Side-chain swaps in a minibinder against an Enterococcus DksA C4-type domain-containing protein

The target was a DksA C4-type domain-containing protein from Enterococcus, or possibly one domain of it.

Target sequence: MKINDGKKYKFKTSFVFQEEEILQEDIIGINDIELPVAYCDVYREDEYGMKRLRTIEINLARLKQSIDFESEATYYGECEECRYMLNEYPSGAWGVGYVCAPCAKKLRGEYEL

Starting binder sequence: SSYTFNLEGIIVRVYREGGEWKAEFLNEDFDDEYMDYINKELSEVDPDDVEEARDTLYDVTVH

The two are predicted to dock like this:
């Protein structure tokens, strides 16, 4: 089982890392790997979506012990306007930036016409 | 002779080969690139210092 760039994962169980609690349902998105370290964003669900808690650097072997590989999915990053994790590639945001569909609609002024 | 360590669930055997420390992971299947990184880091450890070899392995795996 291999951890890949541009992927996101949930965790097998909750645990403490660098004095911070990570929950089973948190999501870690992999930005880059420079051995032995993965550079990652950790997200937690609130009432509006997955909000970034922190950016971390974690050794790959530690991460491999902790993630649920069956949860692997594509990590699209986060909306640059609202800062919530993107659930899909923002193809509908063409011309307005790397933003989720609601933010693209807002930025285009789609309350008119 | 060889030494076996438990690094928070990772079981690793360290041994000397050609005057350098080498690692064999018994319950992990790290890819070749990561194994090359680990063995390179171990090669810089004094071959008479098994404690430093253990600390190096800890630092690049579960730390």

Every structure and effect reported here came from computational prediction of the complex, not from measurement.

The first variant, G9H + D29W + D31M, had a strongly negative predicted effect. In the starting binder, Gly9 had grazed the target's Gln65, Asp29 had formed a backbone hydrogen bond with target Lys64, and Asp31 had made a salt bridge with target Lys2. The variant could not be placed reliably on the target. Added bulk in these loops or the loss of negative charge near the lysines may have been responsible. The starting design remained the running best.

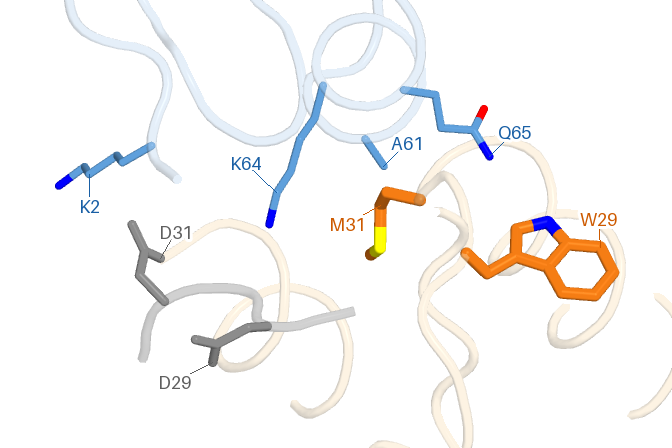
D29W + D31M laid onto the earlier design's pose, with old side chains gray, new ones orange, and target Lys2, Ala61, Lys64 and Gln65 blue. Only one of the repeated predictions is pictured each time, with dashes for its possible hydrogen bonds; the text goes by what most predictions agree on, which may be fewer bonds.

G9Y + Y34I underperformed the starting design in silico. Tyr34, in the binder's first helix, had rested against target Leu35, Pro36, Leu60 and Ala61 and hydrogen-bonded to the Ala61 backbone. Isoleucine is shorter and has no hydroxyl, so it probably could not do the same work. However, no dependable binding pose emerged, and the large ring replacing binder Gly9 could also have contributed.

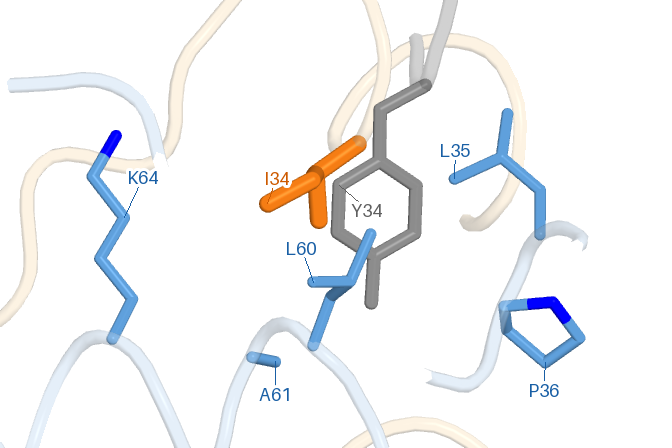
Y34I beside target Leu35, Pro36, Leu60, Ala61 and Lys64.

With Y37S + V62T, predicted binding was greatly reduced. The binder's Tyr37, a helical turn beyond Tyr34, had covered target Leu35 and Pro36, while Val62 in its second helix had made a backbone hydrogen bond with target Arg62. The new complex was too uncertain to show contacts. A small, polar serine would be expected to cover that nonpolar patch poorly, though the two swaps were not separated.

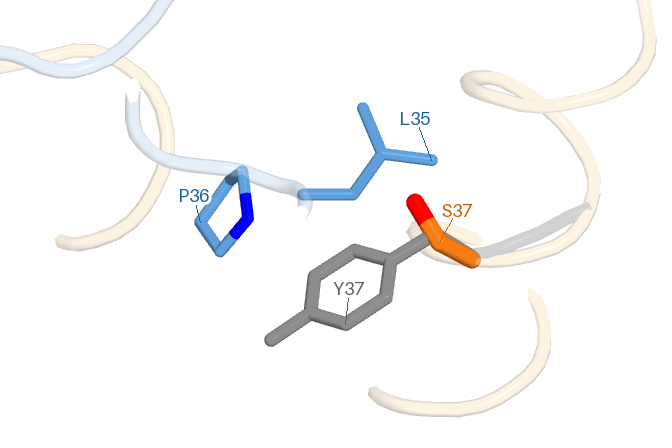
Y37S laid onto the earlier design's pose, near target Leu35 and Pro36.

The single swap Y34Q made the modelled interface deteriorate sharply. Glutamine can form hydrogen bonds, but it lacks the broad ring that binder Tyr34 had set against target Leu35, Pro36, Leu60 and Ala61, and the binder no longer had a well-defined position. Here the loss belonged to one swap, which suggested that this patch favors a large aromatic partner.

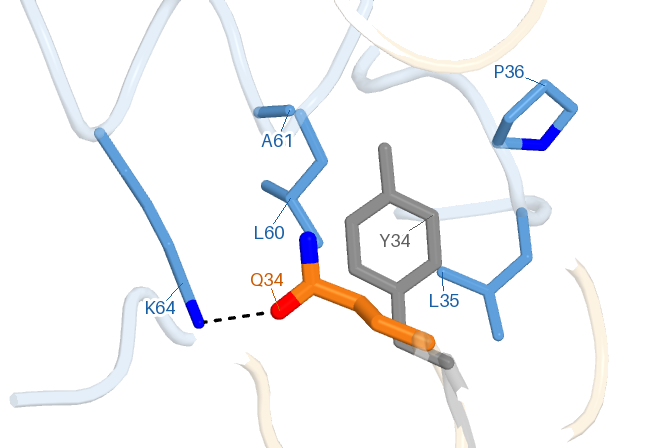
Y34Q with target Leu35, Pro36, Leu60, Ala61 and Lys64.

D31E improved predicted binding. In the binder's loop, Asp31 had formed a salt bridge with target Lys2, whereas Glu31, with the same charge and one more methylene, lay against that lysine. Elsewhere, binder Ile10 gained packing with target Ala61, binder Glu28 lost its salt bridge with target Lys64, and binder Tyr34 eased away from target Leu35 and Pro36. These mixed changes did not readily explain the gain. The variant became the running best.

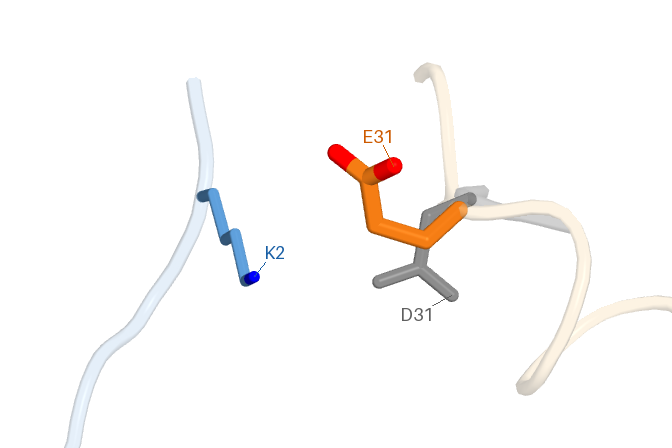
D31E next to target Lys2.

E28M + F30M + H63Q outperformed the running best in silico by a wide margin. Binder Glu28 had only brushed target Lys64, but Met28 settled against target Ala61 and Gln65. Binder Met30 kept the phenylalanine's contacts with target Ala61 and Lys64 and added Leu60. At the binder's C-terminus, a loosely placed histidine gave way to Gln63, whose backbone hydrogen-bonded with that of target Asn59. Binder Tyr34 also regained target Leu35 and Pro36. Fuller nonpolar coverage of the target helix was a plausible cause, although no swap could be credited alone. All three were carried forward.

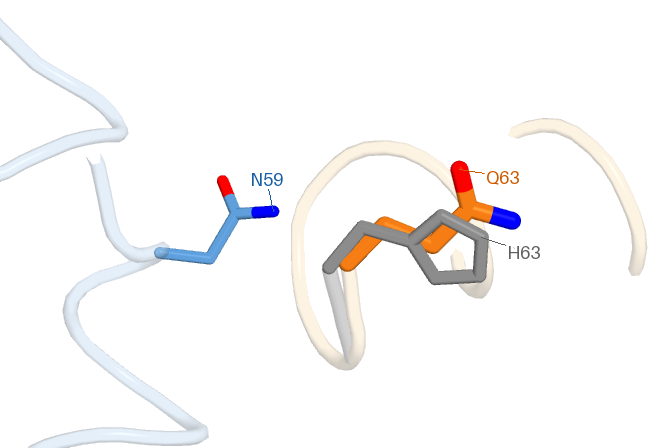
H63Q next to target Asn59.

The reversal E31D left predicted binding essentially unchanged. In the running best, binder Glu31 lay against target Lys2 and formed a salt bridge with target Lys64, while Asp31 paired with Lys2 instead. Either acid apparently found a lysine partner, so the earlier advantage of glutamate seemed to depend on the surrounding sequence. Glu31 was retained.

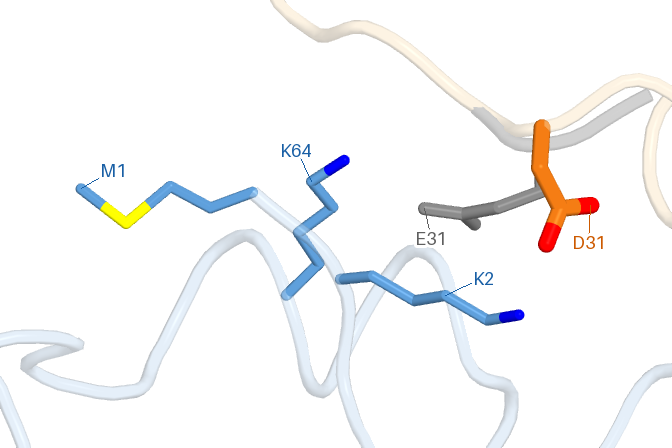
E31D among target Met1, Lys2 and Lys64.

For V62L, the predicted effect was negative. Binder Val62 had skimmed target Phe17, Asn59 and Arg62, and the longer leucine made fuller contact with Arg62. Meanwhile, binder Glu33 and Tyr37 lost their packing with target Leu35, and hydrogen bonding to target Asn59 passed from binder Asp59 to Tyr34 and Val60. The local gain may have shifted the binder at the expense of its first helix. Valine stayed.

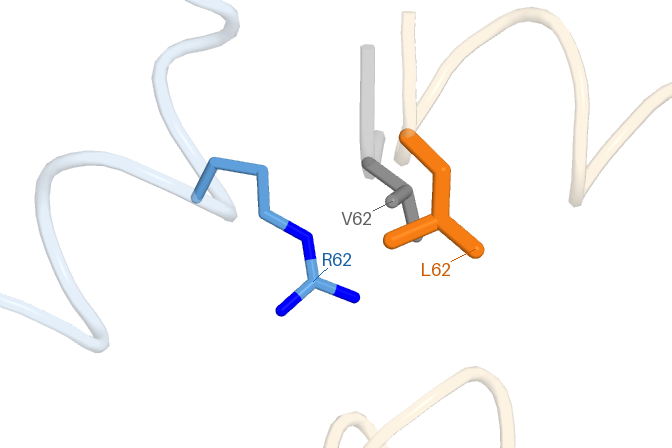
V62L beside target Arg62.

Y37V + T61Y greatly reduced predicted binding. Binder Val37 still reached target Leu35 and Pro36. In the binder's second helix, Thr61 had nestled against target Ala61 and shared a backbone-to-backbone hydrogen bond with Arg62; Tyr61 instead leaned on target Arg62 and hydrogen-bonded to it and to Gln65. New contacts appeared with target Ala61 and Asn59, but binder Glu8 lost its salt bridge with target Arg62, and binder Met30 and Glu31 lost their hold on target Lys64. The bulky ring may have disturbed the fit, or the smaller valine may have buried too little surface. Neither swap was kept.

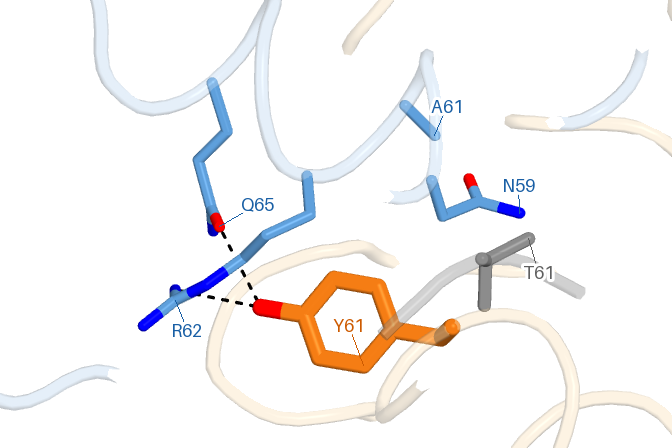
T61Y with target Asn59, Ala61, Arg62 and Gln65.

The modelled interface deteriorated severely with G9H + E31Y. The variant put a ring at binder position 9, close to target Gln65, and removed the acid that had engaged target Lys2 and Lys64. It yielded no trustworthy pose to inspect. Lost charge pairing was one possible cause and loop strain another, since glycine allows backbone angles that other residues adopt poorly.

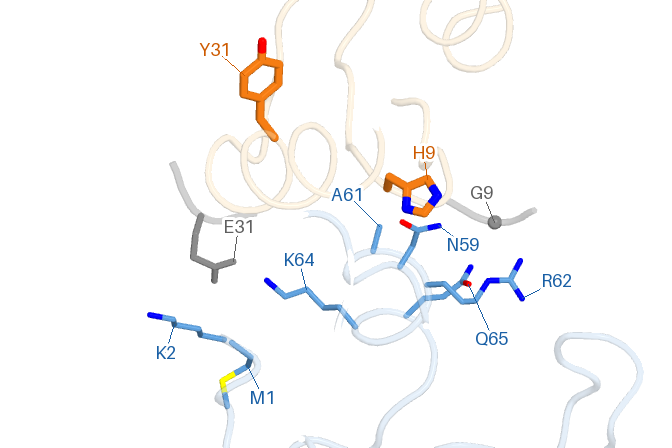
G9H + E31Y laid onto the earlier design's pose, with target residues including Lys2, Arg62, Lys64 and Gln65.

E33I + V60S also had a strongly negative predicted effect. Glu33 in the binder's first helix had touched target Leu35, and Val60 in its second helix had rested on target Pro36. The variant's placement was unresolved. Serine may have weakened the nonpolar contact, while isoleucine removed a charge and introduced branching close to the helix backbone. Their contributions could not be told apart.

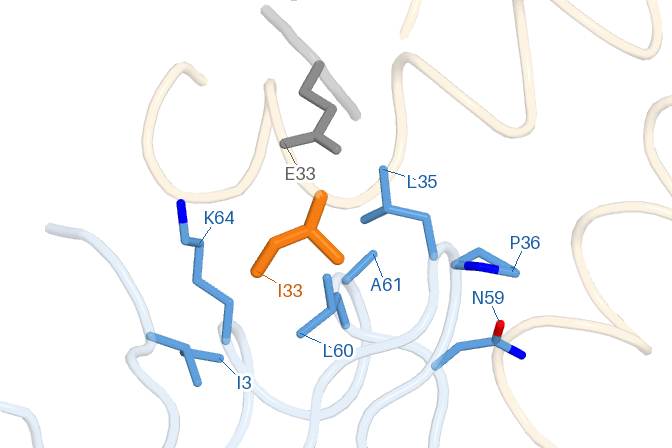
E33I laid onto the earlier design's pose, with target residues including Ile3, Leu35, Pro36 and Leu60.

G9T reduced predicted binding. Where the binder's glycine had hardly met target Gln65, Thr9 formed backbone and side-chain hydrogen bonds with it. Binder Met28 also gained packing with target Lys64, and binder Val62 a backbone hydrogen bond with target Arg62. However, binder Glu8 lost its own backbone hydrogen bond with target Gln65. Since every variant replacing Gly9 fared worse, the loop's shape may have mattered more than extra contacts. Glycine was retained.

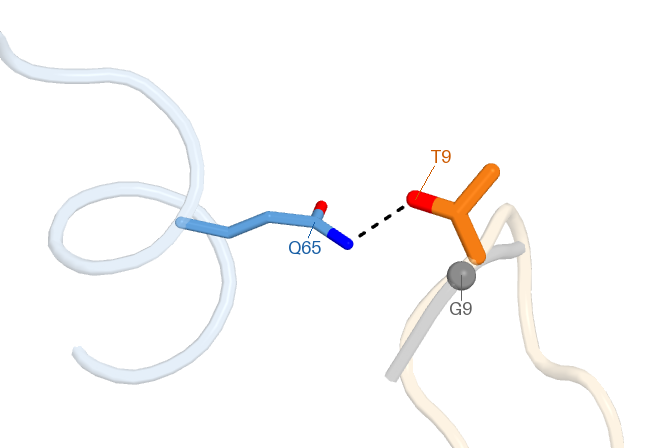
G9T next to target Gln65.

With M30F + V60L, the modelled interface improved. The restored binder Phe30 contacted target Leu60, Ala61 and Lys64, just as methionine had. The binder's own Leu60 only grazed target Pro36 and Asn59, whereas valine had sat against Pro36. Binder Met28 gained packing with target Lys64 as binder Glu31 lost its salt bridge there. The contacts offered no clear explanation, though a more rigid ring or leucine's greater preference for helices might have helped. Both swaps entered the running best.

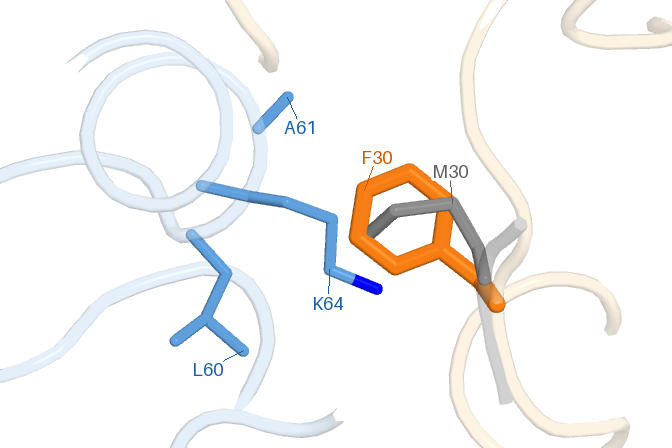
M30F beside target Leu60, Ala61 and Lys64.

K40R + Q63H performed about the same as the running best in silico. Position 40, in the binder's first helix, made no lasting target contact as either lysine or arginine. Binder His63 gave up the glutamine's backbone hydrogen bonding with target Asn59 and sat loosely near target Phe17, Ile58 and Asn59. That terminal bonding therefore seemed to contribute little here. Neither swap was adopted.

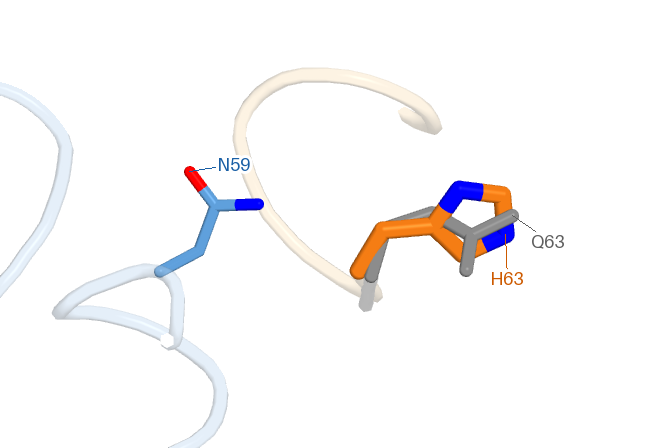
Q63H next to target Asn59.

The predicted effect of T4I + E31D + D59K was roughly neutral. Position 4, in the binder's first strand, had no stable target contact before or after. Binder Asp31 again formed a salt bridge with target Lys2. Binder Lys59 kept the backbone hydrogen bond with target Asn59 despite the charge reversal, presumably because main-chain bonding need not depend on the side chain. The salt bridge from binder Glu8 to target Arg62 disappeared without evident net cost. The running best stood.

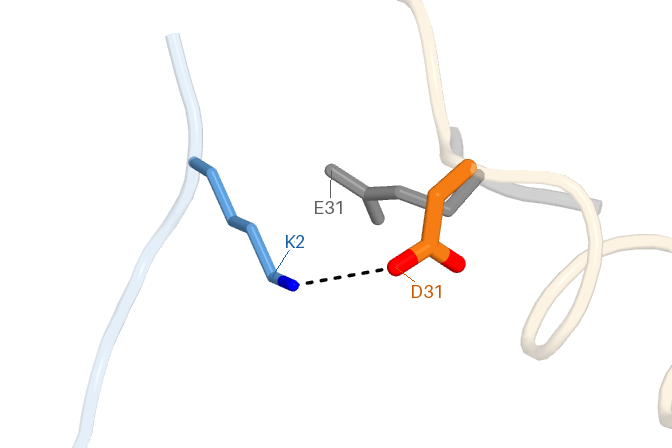
E31D beside target Lys2.

Predicted binding was about the same after Q63L. Binder Leu63 retained a backbone hydrogen bond with target Asn59, although the backbone-to-backbone pairing was gone. Target Arg62 gained a backbone hydrogen bond with binder Val62 and lost its salt bridge with binder Glu8. The terminus appeared to accept polar and nonpolar side chains alike, and Gln63 stayed.

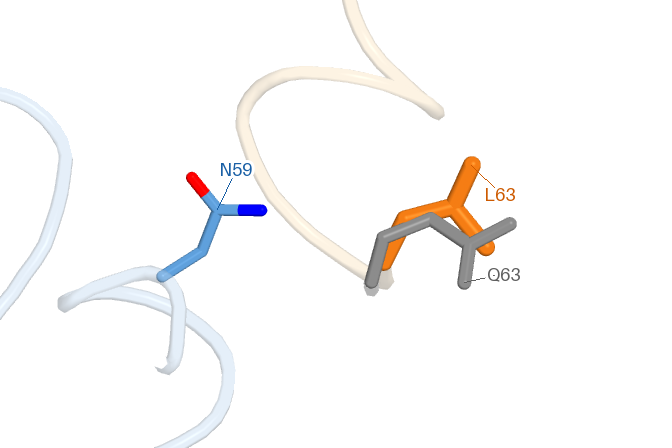
Q63L next to target Asn59.

F25V + E33V + Q63N underperformed heavily in silico. Binder Val33 preserved the packing with target Leu35, and binder Asn63 kept a backbone hydrogen bond with target Asn59. In the binder's third strand, Phe25 had lightly touched target Ala61, while valine made no steady contact. Packing was lost between binder Ile10, Met28 and Phe30 and target Gln65, Ala61 and Leu60, respectively, although binder Glu31 and Tyr34 gained contacts with target Lys64 and Ala61. Phe25 may have supported the binding surface from within, but its swap was not tested alone. The variant was set aside.

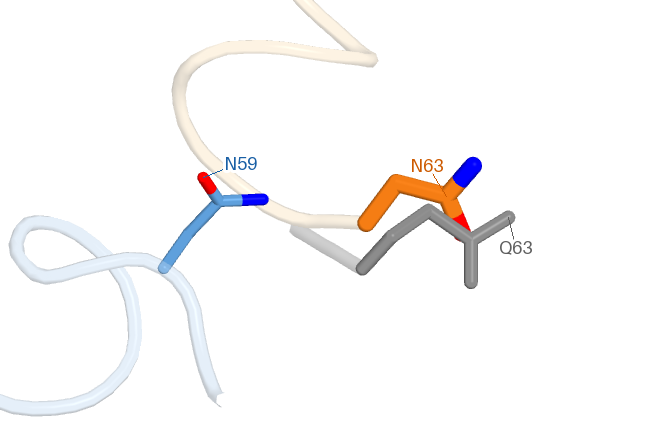
Q63N next to target Asn59.

Y37A + L60I + T61N sharply reduced predicted binding. Alanine removed the binder ring that had covered target Leu35 and Pro36, and asparagine replaced the threonine that had fitted against target Ala61 and Arg62. Binder Leu60 had made only glancing contact, but isoleucine could have altered the packing of its helix. With no credible arrangement of the complex, any of these might have contributed, and none was kept.

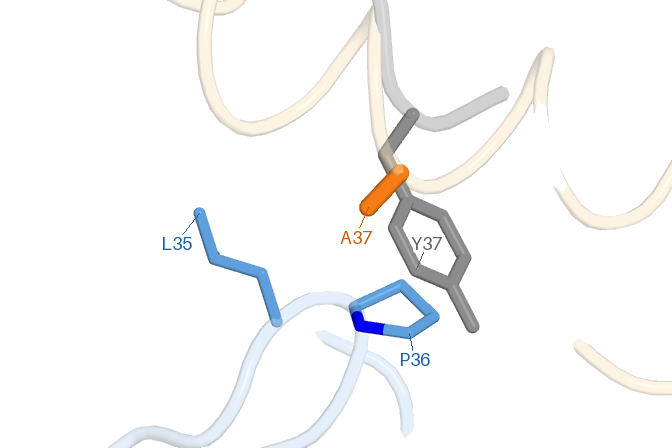
Y37A beside target Leu35 and Pro36.

The overall best was the design obtained with M30F + V60L. It differed from the start by E28M + D31E + V60L + H63Q, with position 30 back at phenylalanine. It far outperformed the starting design in silico, and its interface was predicted with confidence.

Final binder sequence: SSYTFNLEGIIVRVYREGGEWKAEFLNMDFEDEYMDYINKELSEVDPDDVEEARDTLYDLTVQ

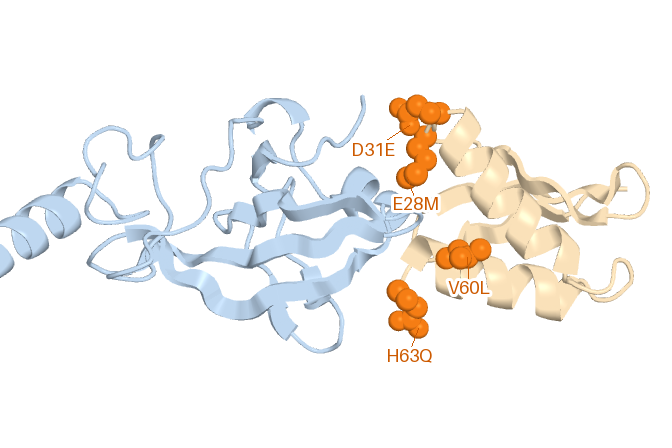
The whole final complex, with the target pale blue, the binder pale orange, and the side chains of E28M + D31E + V60L + H63Q as orange spheres.

For this target, the predictions favor nonpolar coverage of two neighboring surfaces: the loop at Leu35 and Pro36, and the helix face formed by Leu60, Ala61, Lys64 and Gln65. On the binder, that means aromatic side chains at Tyr34 and Tyr37 over the loop, with the firmest evidence for Tyr34, and hydrophobic ones at Ile10, Met28 and Phe30 against the helix. A compact Thr61 fits beside target Ala61 and pairs its backbone with target Arg62. Ile10 was never varied, and the preferences at binder positions 28, 30, 37 and 61 rest on combined swaps.

Around this center, the predictions favor a binder with glycine at 9, either acid at 31 near target Lys2, and valine at 62, and more tentatively phenylalanine at 25 and leucine at 60. Binder positions 4, 40, 59 and 63 appear more tolerant. They argue against shrinking the binder's tyrosines, adding bulk at positions 9, 61 or 62, or removing the charge at 31. An extra hydrogen bond or packing contact is not enough to recommend a swap, since several variants gained one while the modelled interface as a whole deteriorated.